The target is an acyl-CoA thioesterase from Planctomycetota.

Target sequence: MPTPPSQRPADAPAPSNSPPDASGKERTLALRVVTMPRETNQYGTIFGGVVLSYIDQAGFVEARRHGLHRWVTASIDRVDFQAPVMLGDIVSFWTTVSRFGTKSVTVCVQVEAERFGSIESVPVTTATITMVAVDETGKPIPFRSEPTG

Starting minibinder sequence: GKAKIDKNGQIFDKEEYEHLIELLEEYEDNPEAKKLLKKVKKALKKAKKTGDYDPDKILKLYFKFLRIKRNQ

This is the structural model for those sequences.
Amino acid sequence: MPTPPSQRPADAPAPSNSPPDASGKERTLALRVVTMPRETNQYGTIFGGVVLSYIDQAGFVEARRHGLHRWVTASIDRVDFQAPVMLGDIVSFWTTVSRFGTKSVTVCVQVEAERFGSIESVPVTTATITMVAVDETGKPIPFRSEPTG
Amino acid sequence: GKAKIDKNGQIFDKEEYEHLIELLEEYEDNPEAKKLLKKVKKALKKAKKTGDYDPDKILKLYFKFLRIKRNQ
């Protein structure tokens, strides 16, 4: 019989001395949305597929920062919800690049919700999405960030 | 009375499938979307019979829809 409450609280004490953490890199706000009633079930939670669609869009938005290419989503790692998204929430999708490949960008998407009536954000999920640069036939091509200017 | 898999308060039930069906019906002219729509309808029938609304299964179907939408 599986045990559903397999939670592990792992809240380590925060170090008190860190300015912007180089390993924690500044995250980019890719999307911020307000939930819509048509996107909710009868219980007031947003459909998981809608959240997935925003994660996909966030990955694309981040990938475009690194090259004006046709970008396709190769994969999204399993999305496990840590908290629901509720009607009335403001939902933010923060991105960081976790890896540059020859033809791909792997993006970590952090999803946070501000509950209606509160400014405190709750973590909803973290997902890893791989975007691949492709040609007009859909074949992967090498990419690189273009210089500004 | 919940007939769904509840993961930390996120609810997956028949409404999730019905929402995806509505999205796919807006893409009826796309042959890949027509195929996927049939798959989603079959999956909903099976989920109703078994009472098993597996989040991984429905989210994989959503991902297939997102790929069709982006390639259009």

All structures and binding outcomes here are predicted by computation, not measured.

## Mutant 1

Problem: Label the binder mutant Glu15Phe/Leu66Val as gain, loss or neutral for predicted binding against its parent, the best design so far.

Solution: Neutral, so the starting design remains the parent. Phe15 keeps contact with target Gln42 but gives up Glu15's hydrogen bonds to it. Val66 no longer reaches target Leu52. New contacts from binder Arg67 and Arg70 to target Thr73 may offset these losses.

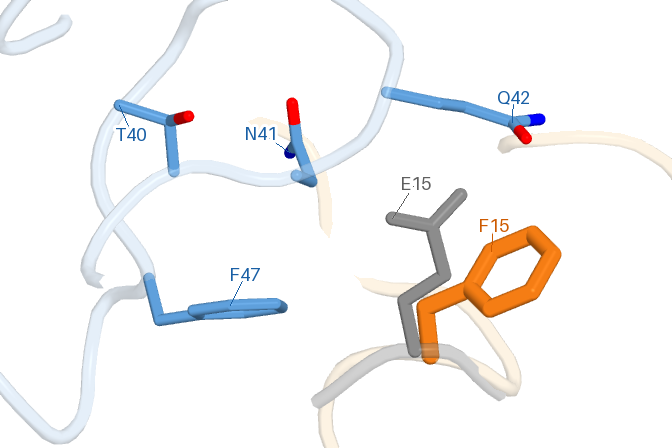
Glu15Phe near target Asn41, Gln42 and Phe47, with the old side chain gray, the new one orange and target residues blue. Only one of the repeated predictions is pictured each time, with dashes for its possible hydrogen bonds; the discussion ignores those that don't recur across predictions.

## Mutant 2

Problem: Is predicted binding better after Asn8Thr and Glu16Lys, or not?

Solution: Not. It's far worse. In the parent, Asn8 hydrogen-bonds to the backbone of target Phe81, and Glu16 to that of target Gly48 and Gly49. Lysine cannot accept such bonds, a possible cause, but the mutant cannot be placed reliably on the target.

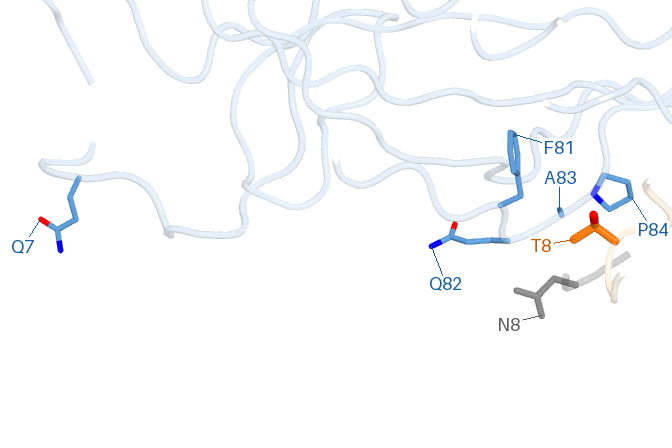
Asn8Thr near target Phe81, Gln82 and Pro84.

## Mutant 3

Problem: Is Ile11Val/Glu16Asn a predicted upgrade over the parent for binding?

Solution: No, it's a downgrade. Val11 preserves the contact with target Tyr43, while Asn16 loses the hydrogen bonds to target Gly48 and Gly49. Backbone amides at the start of a helix suit a negative charge, so glutamate's charge and reach probably both matter.

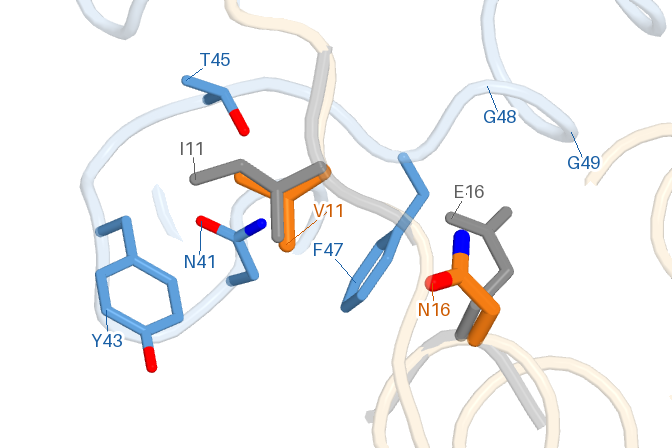
Ile11Val and Glu16Asn near target Tyr43, Phe47, Gly48 and Gly49.

## Mutant 4

Problem: Label Glu15Tyr/His19Phe as gain, loss or neutral for modelled binding.

Solution: Loss. Phe19 stays against target Phe47 and adds target Val50, but Tyr15 only rests on target Gln42, without glutamate's hydrogen bonds. Mutant 1 tolerates losing those bonds, so they may not be the whole explanation.

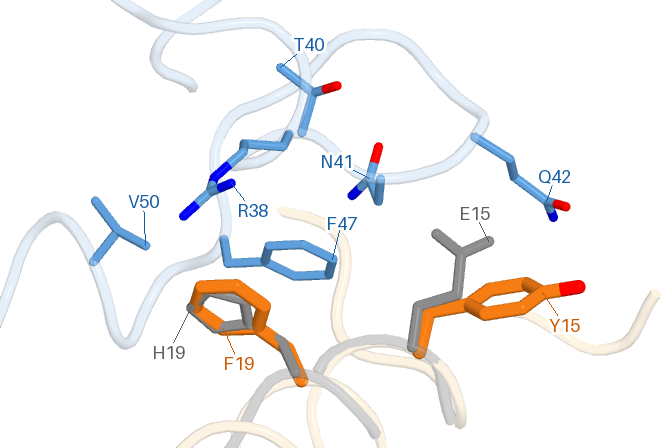
Glu15Tyr and His19Phe near target Gln42, Phe47 and Val50.

## Mutant 5

Problem: Is binding expected to be better after Phe12Leu, Tyr62Asn and Phe63Leu, or not?

Solution: Not. It's worse. Phe12 lies against target Gly48 and Phe81, whereas Leu12 only grazes the glycine. Asn62 still meets target Gly49, and Leu63 trades target Thr73 and Ser75 for Leu52. The smaller side chains probably cover this surface less well than the rings.

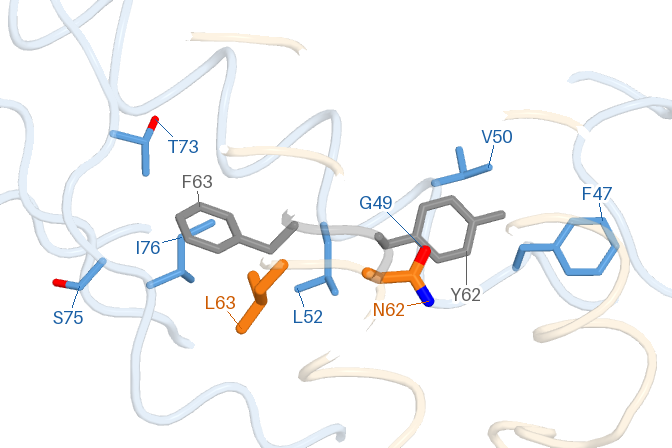
Phe63Leu and Tyr62Asn near target Gly49, Leu52, Thr73 and Ile76.

## Mutant 6

Problem: Is Lys4Met/Glu15Ala/Tyr62Leu an upgrade in computed binding?

Solution: No, it's a large downgrade. Met4 loses Lys4's hydrogen bond to target Tyr43, and Ala15 loses Glu15's bonds to target Gln42. Leu62 adds a contact with target Leu52. Releasing two holds on the same target loop may outweigh that addition.

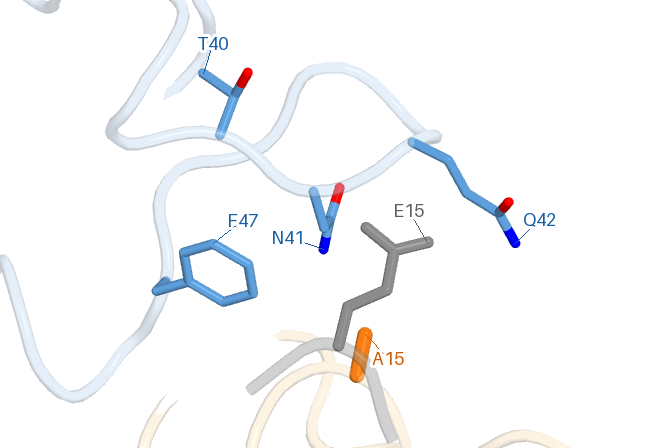
Glu15Ala near target Asn41, Gln42 and Phe47.

## Mutant 7

Problem: Label Glu15Asn/Tyr62Phe as gain, loss or neutral for predicted binding.

Solution: Loss. The shorter Asn15 only brushes target Gln42 and Phe47, while Phe62 keeps target Gly49 and adds Leu52. Lost hydrogen bonds at binder position 15 may contribute, though the two changes cannot be separated.

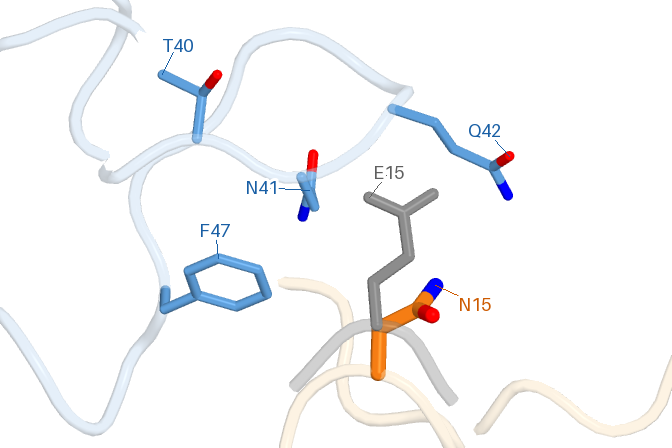
Glu15Asn near target Asn41, Gln42 and Phe47.

## Mutant 8

Problem: Is modelled binding better after Gly9Val and Gln10Leu, or not?

Solution: Not. It's much worse. Val9 touches more than glycine does, spanning target Phe81 to Pro84, but Leu10 cannot make Gln10's hydrogen bond to the backbone of target Ile46. Valine may also strain a loop shaped around glycine.

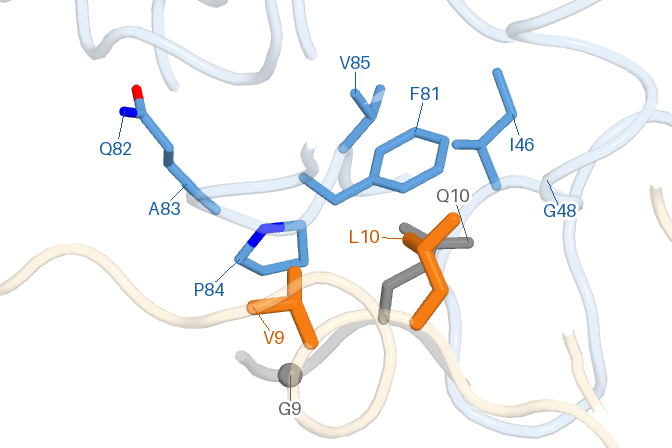
Gln10Leu and Gly9Val near target Ile46, Phe81 and Pro84.

## Mutant 9

Problem: Is Asp6Lys/Lys7Ala/His19Gln a predicted upgrade over the parent for binding?

Solution: Yes, it's an upgrade, and it becomes the parent. Unlike Asp6, Lys6 lies against target Asp80 and forms backbone hydrogen bonds with target Val79 and Phe81. Binder Gly9 also bonds to that Phe81 backbone. Ala7 gives up a salt bridge to target Asp80, and Gln19 stays on target Phe47. Replacing a negative charge near the target's aspartate may help the two strands pair.

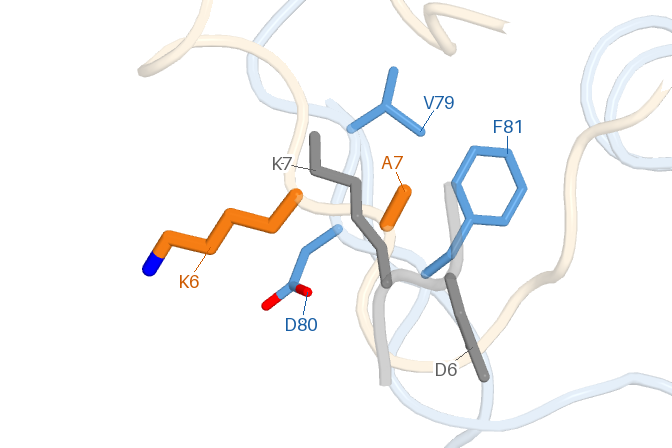
Asp6Lys and Lys7Ala near target Val79, Asp80 and Phe81, with the old binder laid onto the new pose.

## Mutant 10

Problem: Label Ile11Tyr/Leu59Met/Phe63Gln as gain, loss or neutral for computed binding.

Solution: Loss, and a large one. Tyr11 adds a backbone hydrogen bond to target Asn41, but Met59 leaves target Phe81 and Gln63 leaves target Thr73. The backbone bonds from binder Lys6 and Gly9 also vanish, suggesting that hydrophobic packing supports the strand pairing.

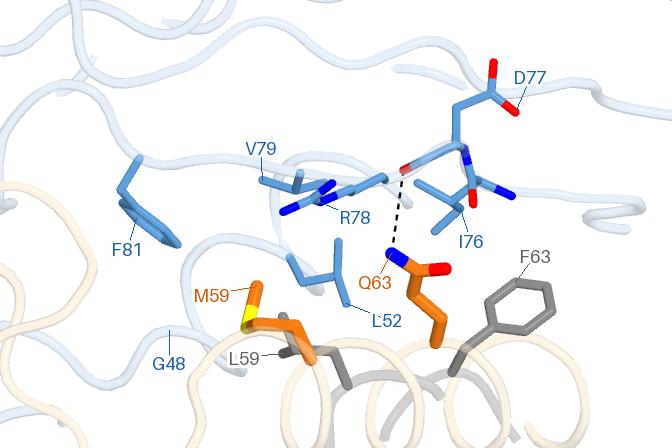
Leu59Met and Phe63Gln near target Leu52, Ile76, Val79 and Phe81.

## Mutant 11

Problem: Is predicted binding better after Ile5Pro and Lys6Phe, or not?

Solution: Not. It's worse. Neither new residue holds a lasting contact, and the backbone bonds from binder positions 6 and 9 to the target strand disappear. Proline lacks an amide hydrogen and fits strands poorly, so it plausibly disrupts the pairing.

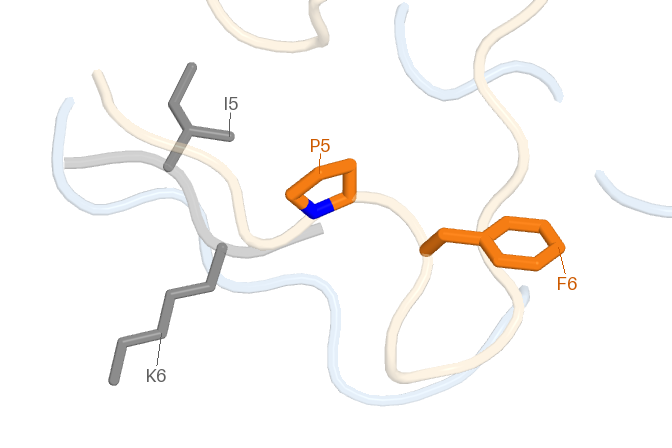
Lys6Phe and Ile5Pro, with the old binder laid onto the new pose.

## Mutant 12

Problem: Is Ala3Met/Lys4Glu an upgrade in modelled binding?

Solution: Yes, it's an upgrade, and both changes carry forward. Met3 reaches target Ile76, which Ala3 does not. Glu4 keeps the backbone bond to target Val79, adds one to target Asp77 and forms a salt bridge with target Arg78. Longer pairing, complementary charge and hydrophobic contact may all help.

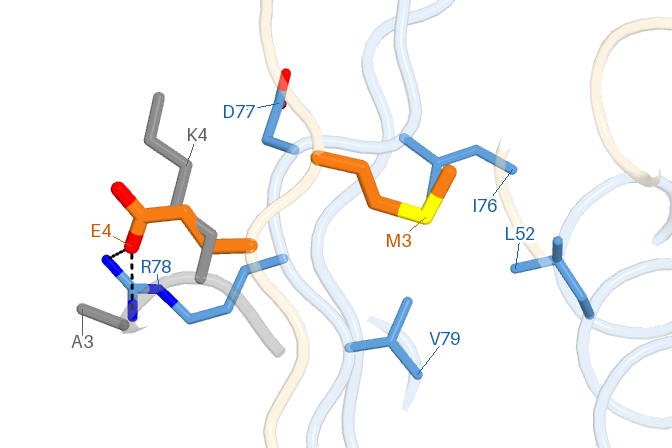
Lys4Glu and Ala3Met near target Ile76, Asp77, Arg78 and Val79.

## Mutant 13

Problem: Label Ile11Phe/Phe12Ile/Arg70His as gain, loss or neutral for expected binding.

Solution: Loss. Phe11 adds target Thr45, but Ile12 loses Phe12's hold on target Gly48 and Phe81. His70, shorter than arginine and mostly uncharged, loses the salt bridge to target Asp56 and the hydrogen bond to target Trp71. Either setback could account for the result.

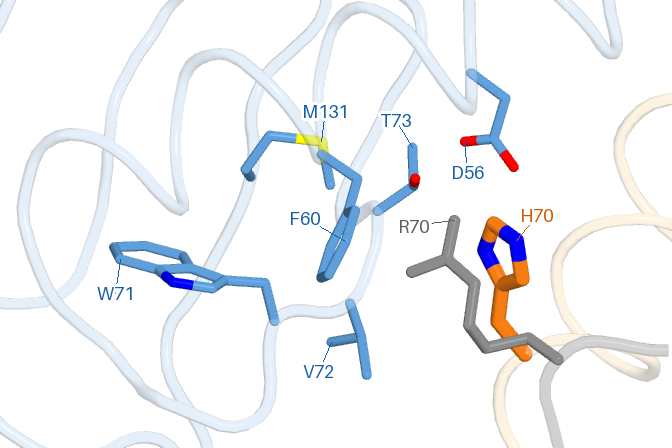
Arg70His near target Asp56, Trp71 and Thr73.

## Mutant 14

Problem: Is computed binding better after Gln19Met, Glu22Met and Leu59His, or not?

Solution: Not. It's far worse. Met19 still meets target Phe47, and binder position 22 stays off the interface. His59 keeps target Leu52 but loses Phe81, while binder Glu4 and Gly9 each lose a backbone bond. A polar ring probably suits this hydrophobic patch poorly.

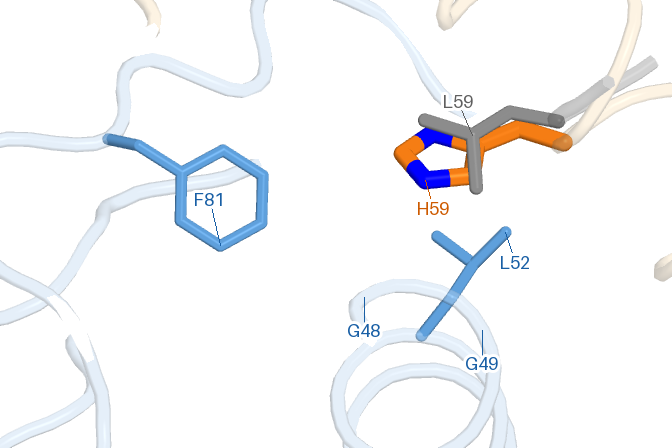
Leu59His near target Gly48, Leu52 and Phe81.

## Mutant 15

Problem: Is Gln10Tyr/Arg67Lys a predicted upgrade over the parent for binding?

Solution: No, it's a downgrade. Tyr10 swaps a hydrogen bond to the backbone of target Ile46 for one to Val85, and spreads onto target Ala83 and Pro84. Lys67 loses Arg67's bond to the backbone of target Ala74. The original bonds may be worth more than the new contacts.

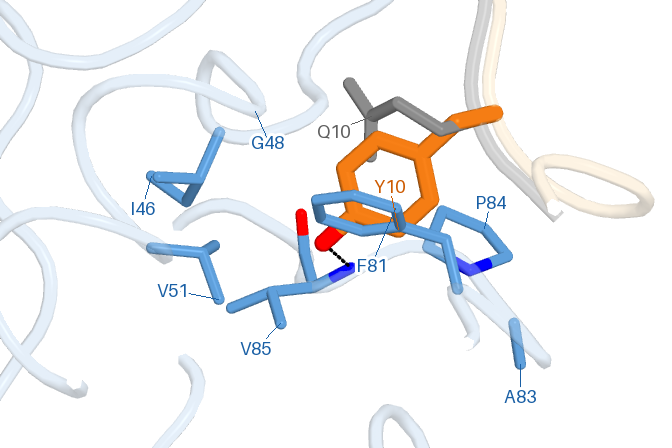
Gln10Tyr near target Ile46, Phe81, Pro84 and Val85.

## Mutant 16

Problem: Label the binder's Ile5Val/Asp56Thr as gain, loss or neutral for predicted binding.

Solution: Gain, making this the parent. Val5 touches target Phe81 as Ile5 does, and binder position 56 has no stable target contact before or after. Binder Asn8 gains a backbone bond with target Phe81. The changed residues' own contacts do not explain the improvement.

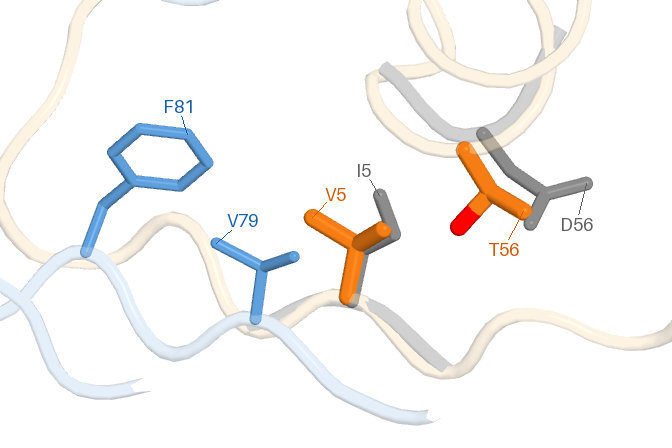
Binder changes Ile5Val and Asp56Thr, with target Val79 and Phe81.

## Mutant 17

Problem: Is modelled binding better after Met3Ser and Gln19His, or not?

Solution: Not. It's worse. Ser3 replaces Met3's packing against target Ile76 with a hydrogen bond to its backbone, perhaps a poor exchange. His19 still touches target Phe47, while binder Arg67 loses its bond to target Ala74.

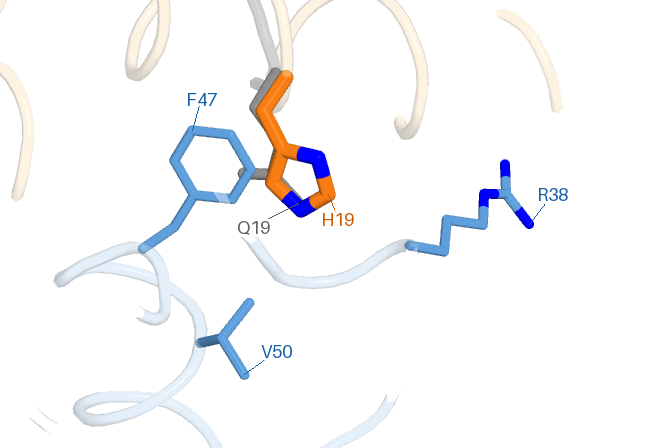
Gln19His near target Arg38, Phe47 and Val50.

## Mutant 18

Problem: Is Lys2Asn/Val5Trp an upgrade in computed binding?

Solution: No, it's a steep downgrade. Asn2 loses only glancing contacts, while Trp5 meets target Leu52 and Val79 instead of Phe81. Binder Glu4, Asp13 and Arg67 each lose a hydrogen bond, suggesting that the bulky ring shifts the whole interface.

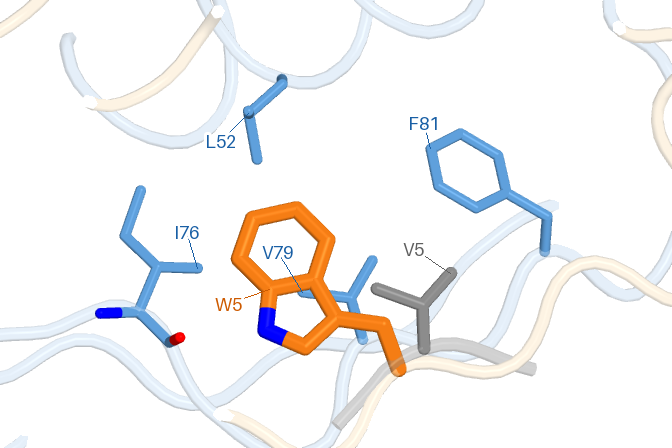
Val5Trp near target Leu52, Ile76, Val79 and Phe81.

## What the predictions favor

Mutant 16 is the best design overall, with far better predicted binding than the start and a confidently modelled interface. It carries Ala3Met, Lys4Glu, Ile5Val, Asp6Lys, Lys7Ala, His19Gln and Asp56Thr.

Final sequence: GKMEVKANGQIFDKEEYEQLIELLEEYEDNPEAKKLLKKVKKALKKAKKTGDYDPTKILKLYFKFLRIKRNQ

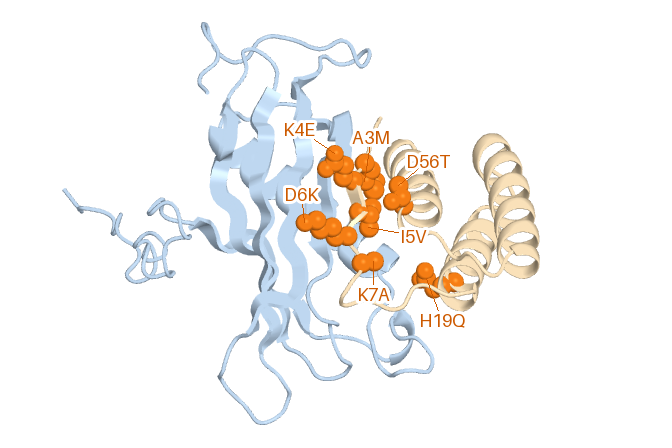
The final complex, with the target pale blue, the binder pale orange and side chains that differ from the start as orange spheres.

Because every mutant combines changes, preferences at single positions are inferences. The predictions chiefly favor a binder strand and loop, positions 4 to 9, whose backbone pairs with target Asp77, Val79 and Phe81. Side chains there match their neighbors: hydrophobic Met3 by target Ile76, acidic Glu4 by target Arg78, compact Val5 by target Phe81 and basic Lys6 by target Asp80.

They also favor aromatic binder residues at 12 and 63 and leucine at 59, covering target Gly48, Leu52, Ile76 and Phe81. Long polar side chains secure the edges: binder Gln10, Glu16 and Arg67 bond to the target backbone, and Arg70 pairs with target Asp56. Binder Glu15 bonds to target Gln42, though phenylalanine there is tolerated alongside Leu66Val.

The predictions disfavor proline or a bulky ring at binder position 5, valine at 9, smaller aliphatic residues at 12, polar residues at 59 or 63, and giving up Glu16. Extra contacts are unlikely to help when they cost the strand pairing.